Scientist: Here are the sequences, numbered sequentially along each chain rather than by an antibody scheme. The target is a lipoyl-binding domain-containing protein from Betaproteobacteria.
Target: MHDVTLDPHLWLTLEAGDQARLERWLVSEGDVVHAGELLAQARLVHQTVDIAAPHAGVIESILVAAGERIARGAVLAQIVPL
Starting antibody Fv, heavy and light chains: VH: QVQLQETGGGLVQPGGSMKISCVTSGFTSKVSLSSWVRQSPGKGLEWVAEILQLGGKVTTYYAPSVKGRFTVSRDDSQNMVYLQMNNLRAEDTGIYYCAQRSLTMPGQFYWGQGTTVTVSS VL: DIVLTQTPLTLPVSPGQRATISCRASQSVKLGSTNYLNWYQQKPGQPPKLLVHAGSNLESGVPARFSGSGSGTDFTLTIHPVEPEDFATYYCQQYLVAPLTFGGGTKLEIK

Backbone model:
């Protein structure tokens, strides 16, 4: 099981009260993905940041929906190895 | 094929200054953390300095042993990371590696070959 | 600063045996479900080579005889079976908070 997260260092570019948001998903639960495949995009106040698969496998769950806020350390999705 | 190459090392006297550089190629992530890591002979790895630039905001970090003497910077238009080293001491002698880590692709950690800085009379 | 303590400092083993290297962090390196801890291999005259990221994820091209385990403050790199090319120095490294810190290293030596 591999967790998909935003790197905690991205929050160093944000001020207190700023938010990271899940902008969109490019994949769905049940999709097979490769390591490095673009899964989603997040909006930080200053720019859009790509979210890539940390490992090949199947998207088992999407835990943060498009439009929702991303908390520091939040698990966005989970990938199960084939 | 990501490549990092350090240049600018050499011999310098105590109290002197030196600027070392790291050029990157093939790195596709625009959101990365650039670091300088040094290794003195017979010793382990020591993190020295770190820079993140995103959306016009620059965040830098320094090891206590170099804070106030070293300045890290980057020029994304030239794919360059720099380390300005002032008031050099013998204990600053070592191999200096530049490293880049993607903040969007886990496991995307890249290291250069290193450049040697020798601080000696 | 998060201090990483590796044990042992030197680990003599014979090819074919199991090597176990420990890394203890002074504070948890876990955020959410993710452990922000890497393992590197370094041979003389070379830069460090990433073996394991996020505690347990093998890098592409790293042989399956390497494995990382542990969580929070206690981590282990296991090599089984040890091959002749595995004799090197191994470092753990945390990347949860700046400054990024390294363990002191474990030298894997032929017995």
Where does the antibody sit?

Colleague: On a mostly nonpolar patch of the target, around Pro8 to Thr13, with Asp3 and Asp7 beside it and Leu44 to Asp50 and Pro54 further along. Heavy Leu33, Leu52, Leu54 and Leu103 cover much of it, heavy Arg101 forms a salt bridge with target Asp7, and light Leu31, Tyr36 and Leu96 meet target Pro8. The effects of the mutations are computational results, derived from interface scores and not from experiments. The structures are computed models too.

Scientist: Round one is heavy Met105Asn + Pro106Phe, in CDR-H3. How does it do?

Colleague: It ranks worse than the parent, which stays. In the parent, Met105 packs against target Gly36 and Ala52, and Pro106 against Pro54. The model places neither new side chain reliably. Polar Asn probably suits Met105's nonpolar surroundings poorly, but the pair can't be separated.

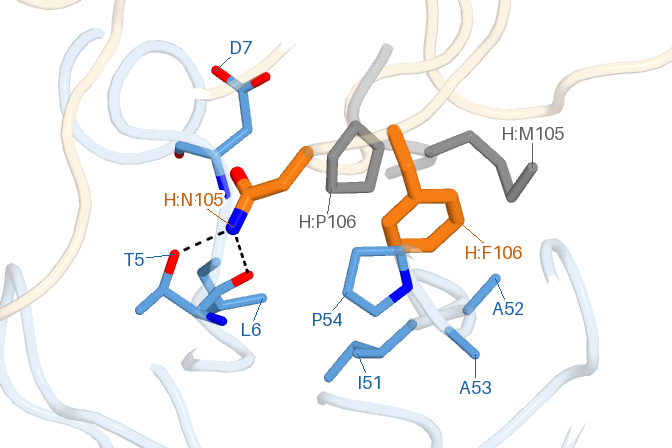
Heavy Met105Asn + Pro106Phe, with the old side chains in gray, the new ones in orange and target residues including Asp7, Ala52 and Pro54 in blue. Each close-up shows one of several predicted models, with close polar atoms joined by dashes; a bond that most other predictions lack is treated as absent in the text.

Scientist: Next, on the same parent, light Gly32Asp + Leu100Trp, in CDR-L1 and CDR-L3.

Colleague: This one scores far below the parent, so it is dropped. Gly32 has only a faint contact with target Gly73, and Leu100 only a faint one with His9. Neither replacement settles into a dependable position. Both are larger than what they replace, so crowding is a possible reason, though the contacts don't show it.

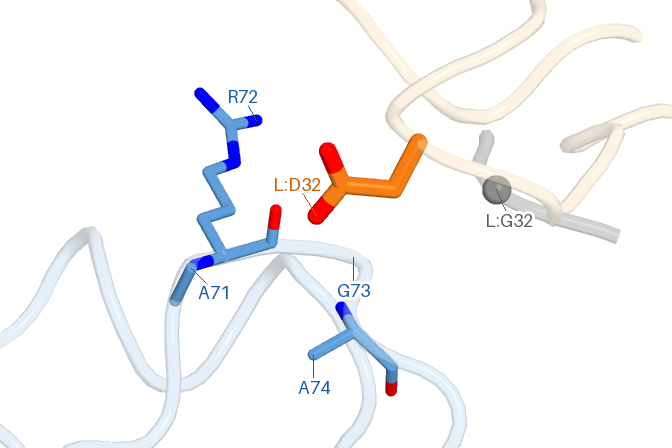
Light Gly32Asp near target Arg72 and Gly73.

Scientist: Round three returns to CDR-H3 with heavy Arg101Lys + Pro106Trp.

Colleague: It is a poorer predicted binder, and the parent holds. Arg101 has a salt bridge with target Asp7 and a hydrogen bond to His9; Lys101 keeps the first and loses the second. Trp106 trades Pro54 for Gly36. New contacts appear elsewhere, including a hydrogen bond from light Tyr36 to target Thr5, yet they don't compensate. The lost His9 bond may be part of the cost.

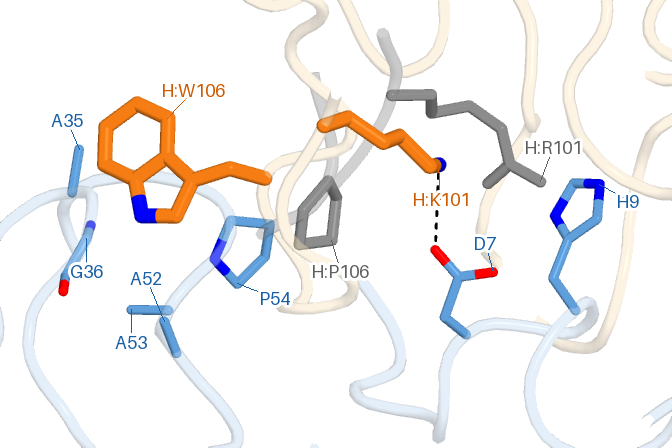
Heavy Arg101Lys + Pro106Trp, with target Asp7, His9, Gly36 and Pro54.

Scientist: What about heavy Leu54Glu in CDR-H2 + Arg101Trp in CDR-H3?

Colleague: The pair underperforms the parent in silico and isn't kept. Glu54 actually gains contacts: it still packs on target Thr13 and Gln47, adds Leu44 and His46, and bonds to the backbone of His46 and Gln47. Trp101 still hydrogen-bonds to Asp7, but it has no positive charge, so the salt bridge is gone. That loss may outweigh the gains at 54.

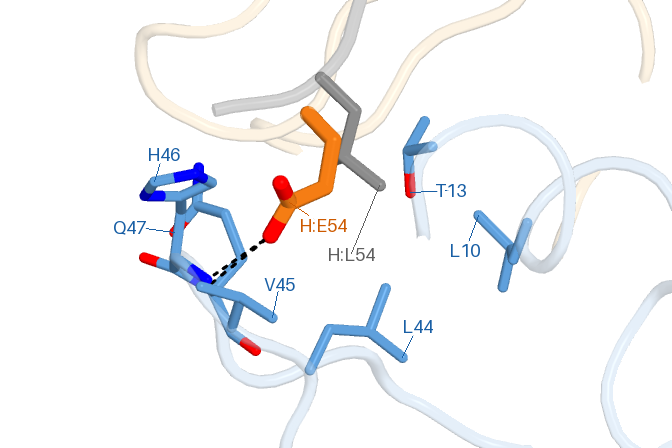
Heavy Leu54Glu beside target Thr13, Leu44, His46 and Gln47.

Scientist: Now two CDR-H2 mutations, heavy Leu52Arg + Leu54Asp.

Colleague: Predicted binding weakens, so the parent is unchanged. Both leucines pack on target Thr13, and Leu54 also on Gln47. Neither charged replacement has a trustworthy placement. Swapping two nonpolar side chains for charged ones likely gives up greasy contact, whichever of them costs more.

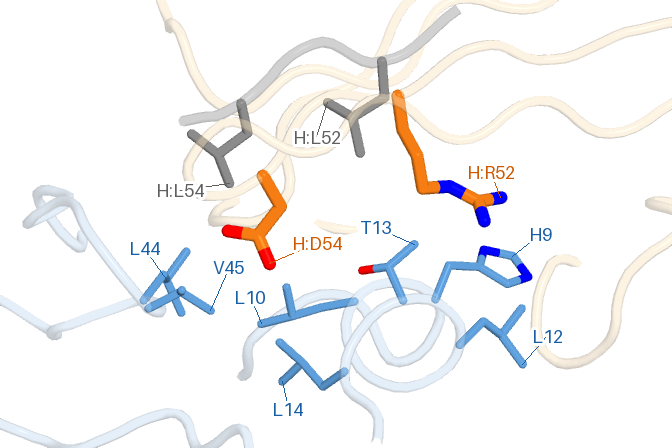
Heavy Leu52Arg + Leu54Asp around target Leu12, Thr13 and Leu44.

Scientist: Round six pairs heavy Leu33Met in CDR-H1 with light Asn57Arg in CDR-L2.

Colleague: This pair ranks better and becomes the new parent. Met33 packs on target His9 just as Leu33 does. Light Asn57 only grazes target His2, whereas Arg57 packs on it and bonds to the backbone of Met1. Arg's greater length plausibly explains that reach. Some heavy-chain contacts disappear, among them Thr104 with Asp50, and the gain can't be assigned to either mutation alone.

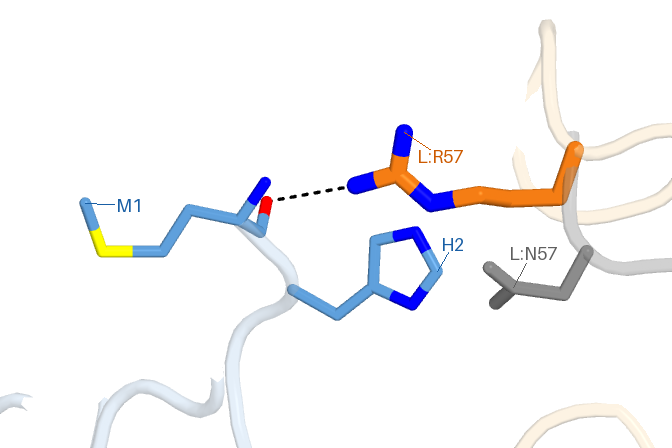
Light Asn57Arg with target Met1 and His2.

Scientist: On that new parent, heavy Ser32Thr in CDR-H1 + Leu52Asp in CDR-H2.

Colleague: It falls far below the parent and is rejected. Ser32 has no steady contact with the target, while Leu52 packs on Thr13. The model is unsure of both new side chains. The likelier problem is Asp52, a charged group in place of a nonpolar one, though the round doesn't isolate it.

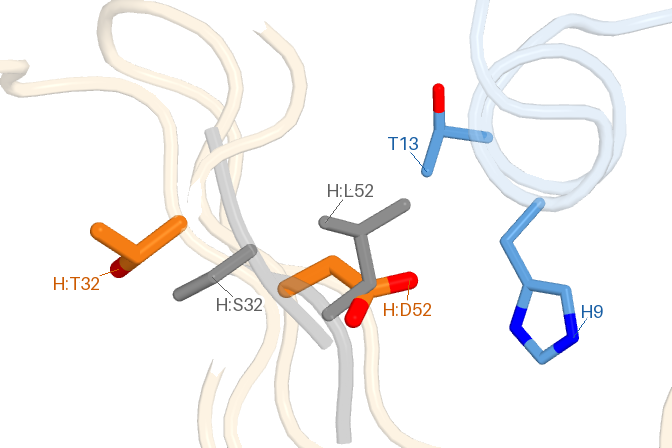
Heavy Ser32Thr + Leu52Asp near target His9 and Thr13.

Scientist: Then heavy Arg101Lys again, this time with light Val97Leu in CDR-L3.

Colleague: Worse than the parent once more, by prediction, so nothing carries forward. Lys101 holds the salt bridge with target Asp7 but not the hydrogen bond to His9, the same change as before. Light position 97 has only marginal contact, to His9 before and to His9 and Arg72 after. Positive charge alone seems not to replace all that Arg does.

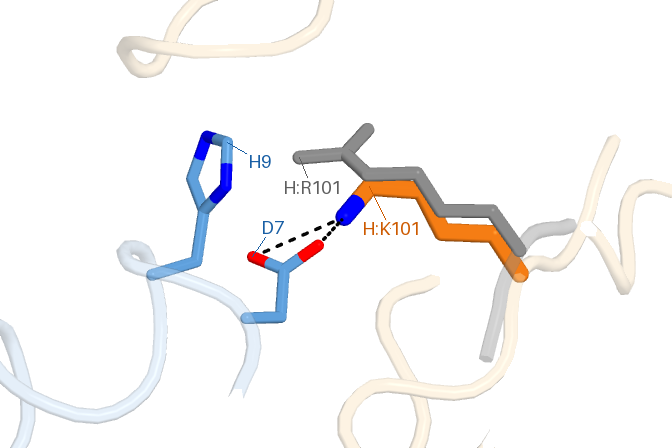
Heavy Arg101Lys with target Asp7 and His9.

Scientist: Round nine is heavy Leu54Phe + light Arg57Thr.

Colleague: It comes out level with the parent, which is therefore retained. Phe54 keeps its packing on target Thr13, Gln47 and Val49 and adds Leu10, but the backbone bond from position 54 to Gln47 is lost. Light Thr57 gives up Arg57's bond to the Met1 backbone and merely grazes His2. A large nonpolar ring appears to be tolerated at 54, though one change could be masking the other.

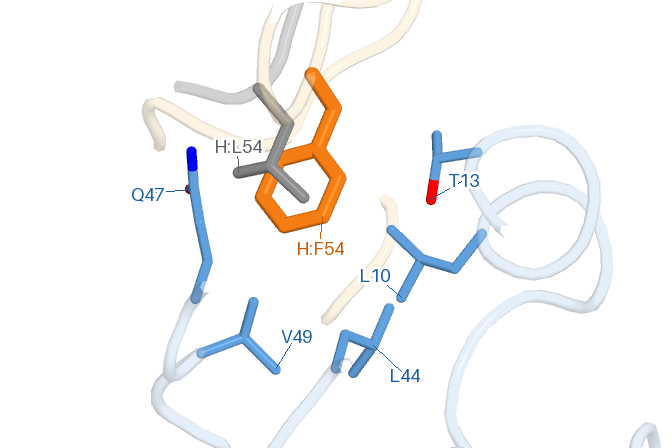
Heavy Leu54Phe with target Leu10, Thr13, Gln47 and Val49.

Scientist: And heavy Leu103Asp + Pro106Leu, both in CDR-H3?

Colleague: Far worse in the ranking, so the parent stays. Leu103 packs on target Asp7 and Leu10 and shares a backbone-to-backbone bond with Asp7. Asp103 loses all of that and only skims Asp50. Leu106, meanwhile, gains packing on Pro54. Putting a charged side chain where a nonpolar one packs is probably unfavorable, which points to 103 without proving it.

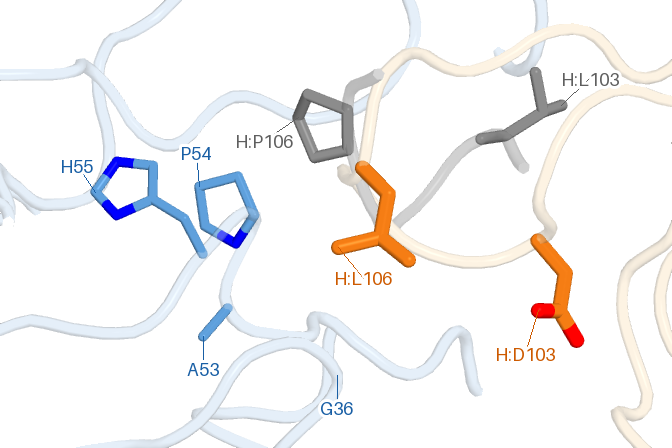
Heavy Leu103Asp + Pro106Leu, with the old binder laid onto the new pose near target Gly36 and Pro54.

Scientist: Round eleven is heavy Met33Leu, which restores the starting residue, + light Tyr36Phe in CDR-L1.

Colleague: The parent outperforms it in silico and remains. Leu33 now only brushes target His9, where Met33 packs on it. Light Phe36 still packs on Pro8, as Tyr36 does, but lacks the hydroxyl. Either change could contribute; the weaker His9 contact is the visible one.

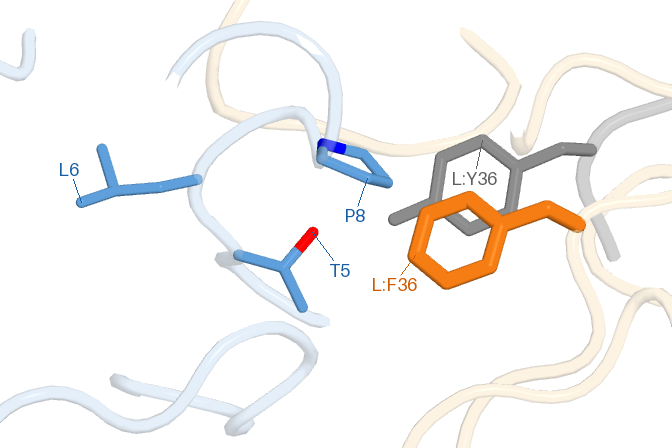
Light Tyr36Phe with target Thr5, Leu6 and Pro8.

Scientist: Next, heavy Leu103Lys + light Leu31Glu, in CDR-H3 and CDR-L1.

Colleague: Predicted binding drops sharply, and the parent is kept. Lys103 loses the packing on target Asp7 and Leu10, and the backbone bond to Asp7 goes too. Light Glu31 gains a salt bridge with Arg72 but gives up Pro8. The new salt bridge evidently doesn't rescue the pair, perhaps because nonpolar contact is lost at both positions.

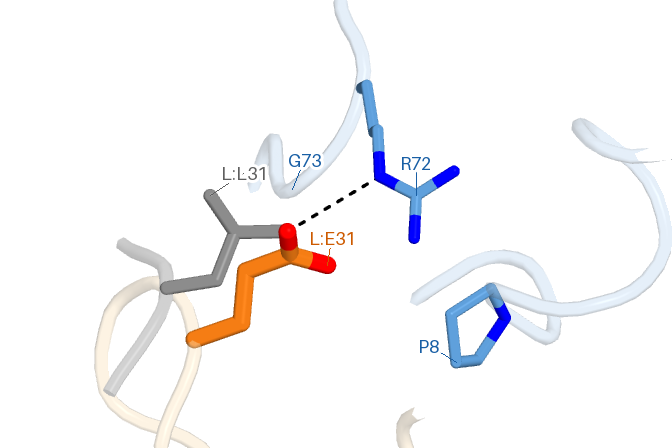
Light Leu31Glu with target Pro8, Arg72 and Gly73.

Scientist: Now heavy Lys57Arg in CDR-H2 + Pro106Leu in CDR-H3.

Colleague: This is a better predicted binder, and it becomes the parent. The contacts don't explain why: Arg57 keeps the bond to the backbone of target Thr13 but loses the packing on it, and position 106 grazes Thr5 before and after. Leu106 also appeared in the poor pair with Asp103, so it is at least compatible with a better design.

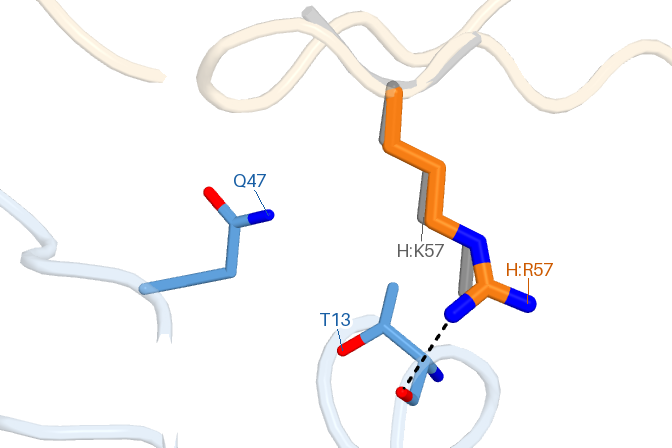
Heavy Lys57Arg, with the old binder laid onto the new pose near target Thr13 and Gln47.

Scientist: With those two in place, heavy Leu54Asp + Arg101Gly.

Colleague: The result is far worse, and the parent stands. Leu54 packs on target Gln47, and Arg101 bonds to both Asp7 and His9. Neither new residue is placed with any certainty. Gly has no side chain with which to pair with Asp7, a likely share of the loss, while Asp54 again removes a nonpolar group.

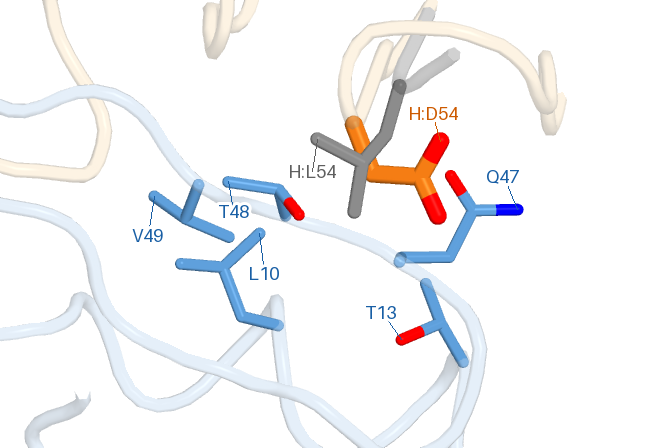
Heavy Leu54Asp, with the variant laid onto the earlier design's pose near target Thr13 and Gln47.

Scientist: Round fifteen is in the light chain only: Leu31Tyr + Arg57Asn, the second restoring the starting residue.

Colleague: It is predicted to strengthen binding and is the new parent. Tyr31 packs on target Thr5 and Pro8, giving up Arg72 and Gly73. Position 57 has only slight contact either way, with Asp3 before and His55 after. Elsewhere, heavy Leu106 gains Pro54 and heavy Arg101 loses its His9 bond. An aromatic ring against a proline is a plausible source of the gain, but the two mutations come together.

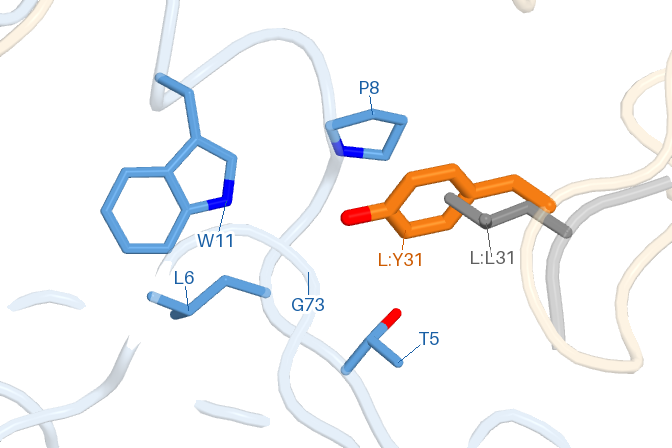
Light Leu31Tyr, with the old binder laid onto the new pose near target Thr5, Pro8 and Gly73.

Scientist: On that parent, heavy Leu103Gly + light Tyr95Ala, one in each CDR3.

Colleague: It scores far below and is discarded. Leu103 packs on target Asp7, His9 and Leu10, and the backbone of light Tyr95 bonds to His9. Neither replacement is modelled with assurance. Both mutations strip away side chain, and losing Leu103's nonpolar bulk probably hurts.

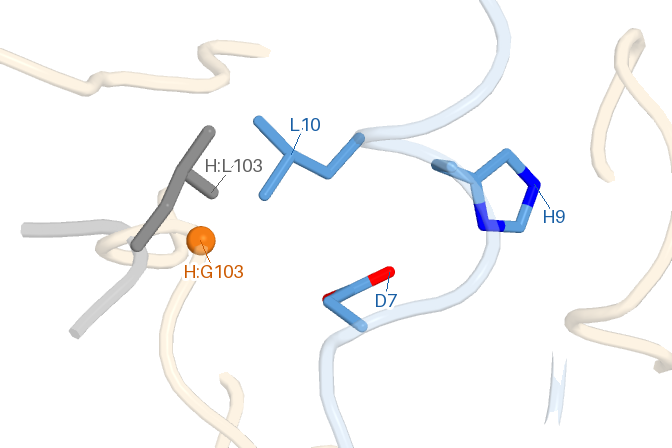
Heavy Leu103Gly with target Asp7, His9 and Leu10.

Scientist: Then heavy Leu54Asn + light Tyr36Leu?

Colleague: Much worse by prediction, so the parent is untouched. Asn54 gains a hydrogen bond to target Thr13 and keeps packing on Thr13 and Gln47, but loses Leu44. Light Leu36 still packs on Pro8. Heavy Leu103, itself unmutated, loses its contacts with Asp7, His9 and Leu10. That wider loss fits the large drop, though which mutation brings it about is unclear.

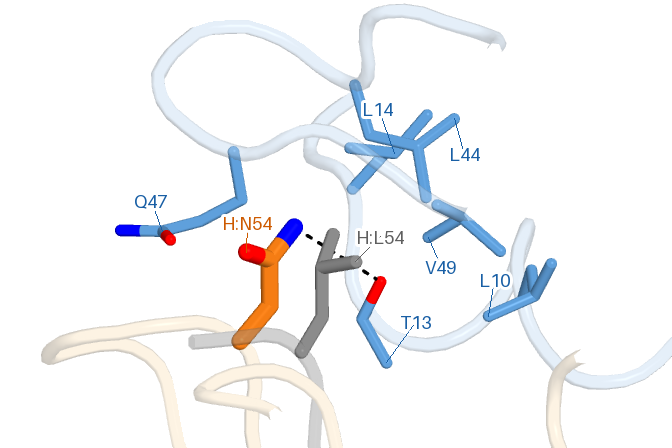
Heavy Leu54Asn with target Thr13, Leu44 and Gln47.

Scientist: And heavy Arg101His + light Asn57Met?

Colleague: Again far below the parent, which is kept. His101 has no steady contact with the target, so the salt bridge with Asp7 is lost. Light Met57 does gain packing on His2 and His55, but heavy Leu103 loses His9 and Leu106 loses Pro54. A shorter side chain with a weaker positive charge is probably a poor partner for Asp7.

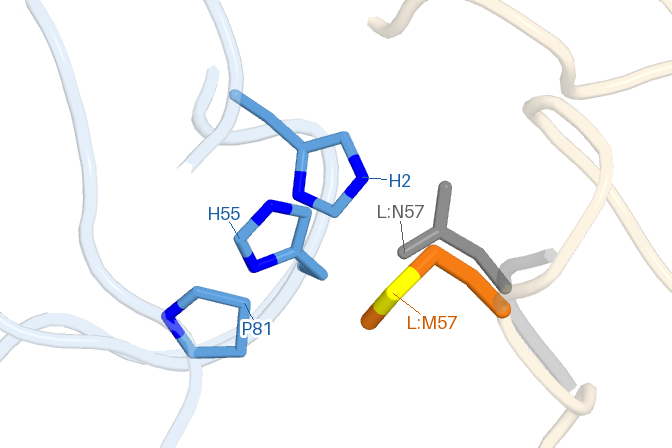
Light Asn57Met, with the old binder laid onto the new pose near target His2 and His55.

Scientist: Which design ends up best?

Colleague: The parent from round fifteen, which ranks far better than the start. It differs by heavy Leu33Met, Lys57Arg and Pro106Leu and light Leu31Tyr; light position 57 is back to Asn.
Final design: VH: QVQLQETGGGLVQPGGSMKISCVTSGFTSKVSMSSWVRQSPGKGLEWVAEILQLGGRVTTYYAPSVKGRFTVSRDDSQNMVYLQMNNLRAEDTGIYYCAQRSLTMLGQFYWGQGTTVTVSS VL: DIVLTQTPLTLPVSPGQRATISCRASQSVKYGSTNYLNWYQQKPGQPPKLLVHAGSNLESGVPARFSGSGSGTDFTLTIHPVEPEDFATYYCQQYLVAPLTFGGGTKLEIK

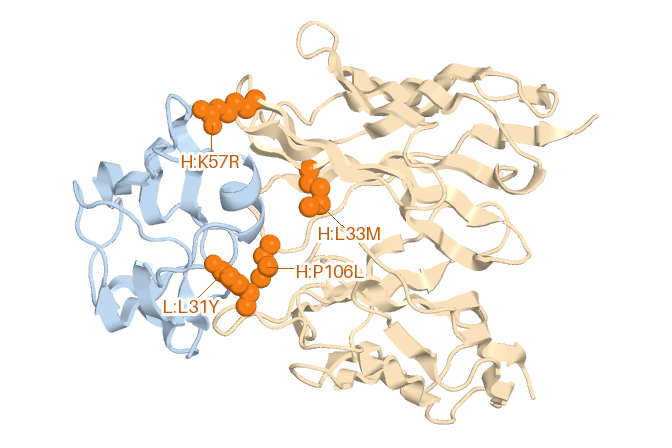
The whole final complex, with the target in pale blue, the binder in pale orange and the side chains that differ from the start as orange spheres.

Scientist: So what does this target want from a binder?

Colleague: The predictions favor nonpolar side chains over the patch from His9 to Thr13. Heavy Leu103 is the clearest case: Asp, Lys and Gly there all sit in far worse pairs. Heavy 52 looks similar, with Arg and Asp both in losing pairs. At heavy 54, Asp, Glu and Asn all accompany losses, even where contacts are gained, while Phe comes out level.

Heavy 101 favors Arg, facing target Asp7. Lys, Trp, Gly and His all appear in worse designs, and Lys falls short even with the salt bridge intact.

Near target Pro8, light 31 seems to favor Tyr over Leu, though that gain is shared with a change at 57, and Glu fares badly in its pair. Light Tyr36 is best left alone, since Phe and Leu both come with losses. Heavy Met33, Arg57 and Leu106 belong to improved designs, but their separate shares are unknown; Phe and Trp at 106 appear only in worse pairs. Light 57 seems more permissive, as both Arg and Asn occur in improved designs.

What to avoid, then, is charge or lost bulk in the nonpolar center, and anything that gives up the Arg101 pairing with Asp7. Since every round changes two residues, these are leanings from predictions, and whether any of the designs binds remains unknown.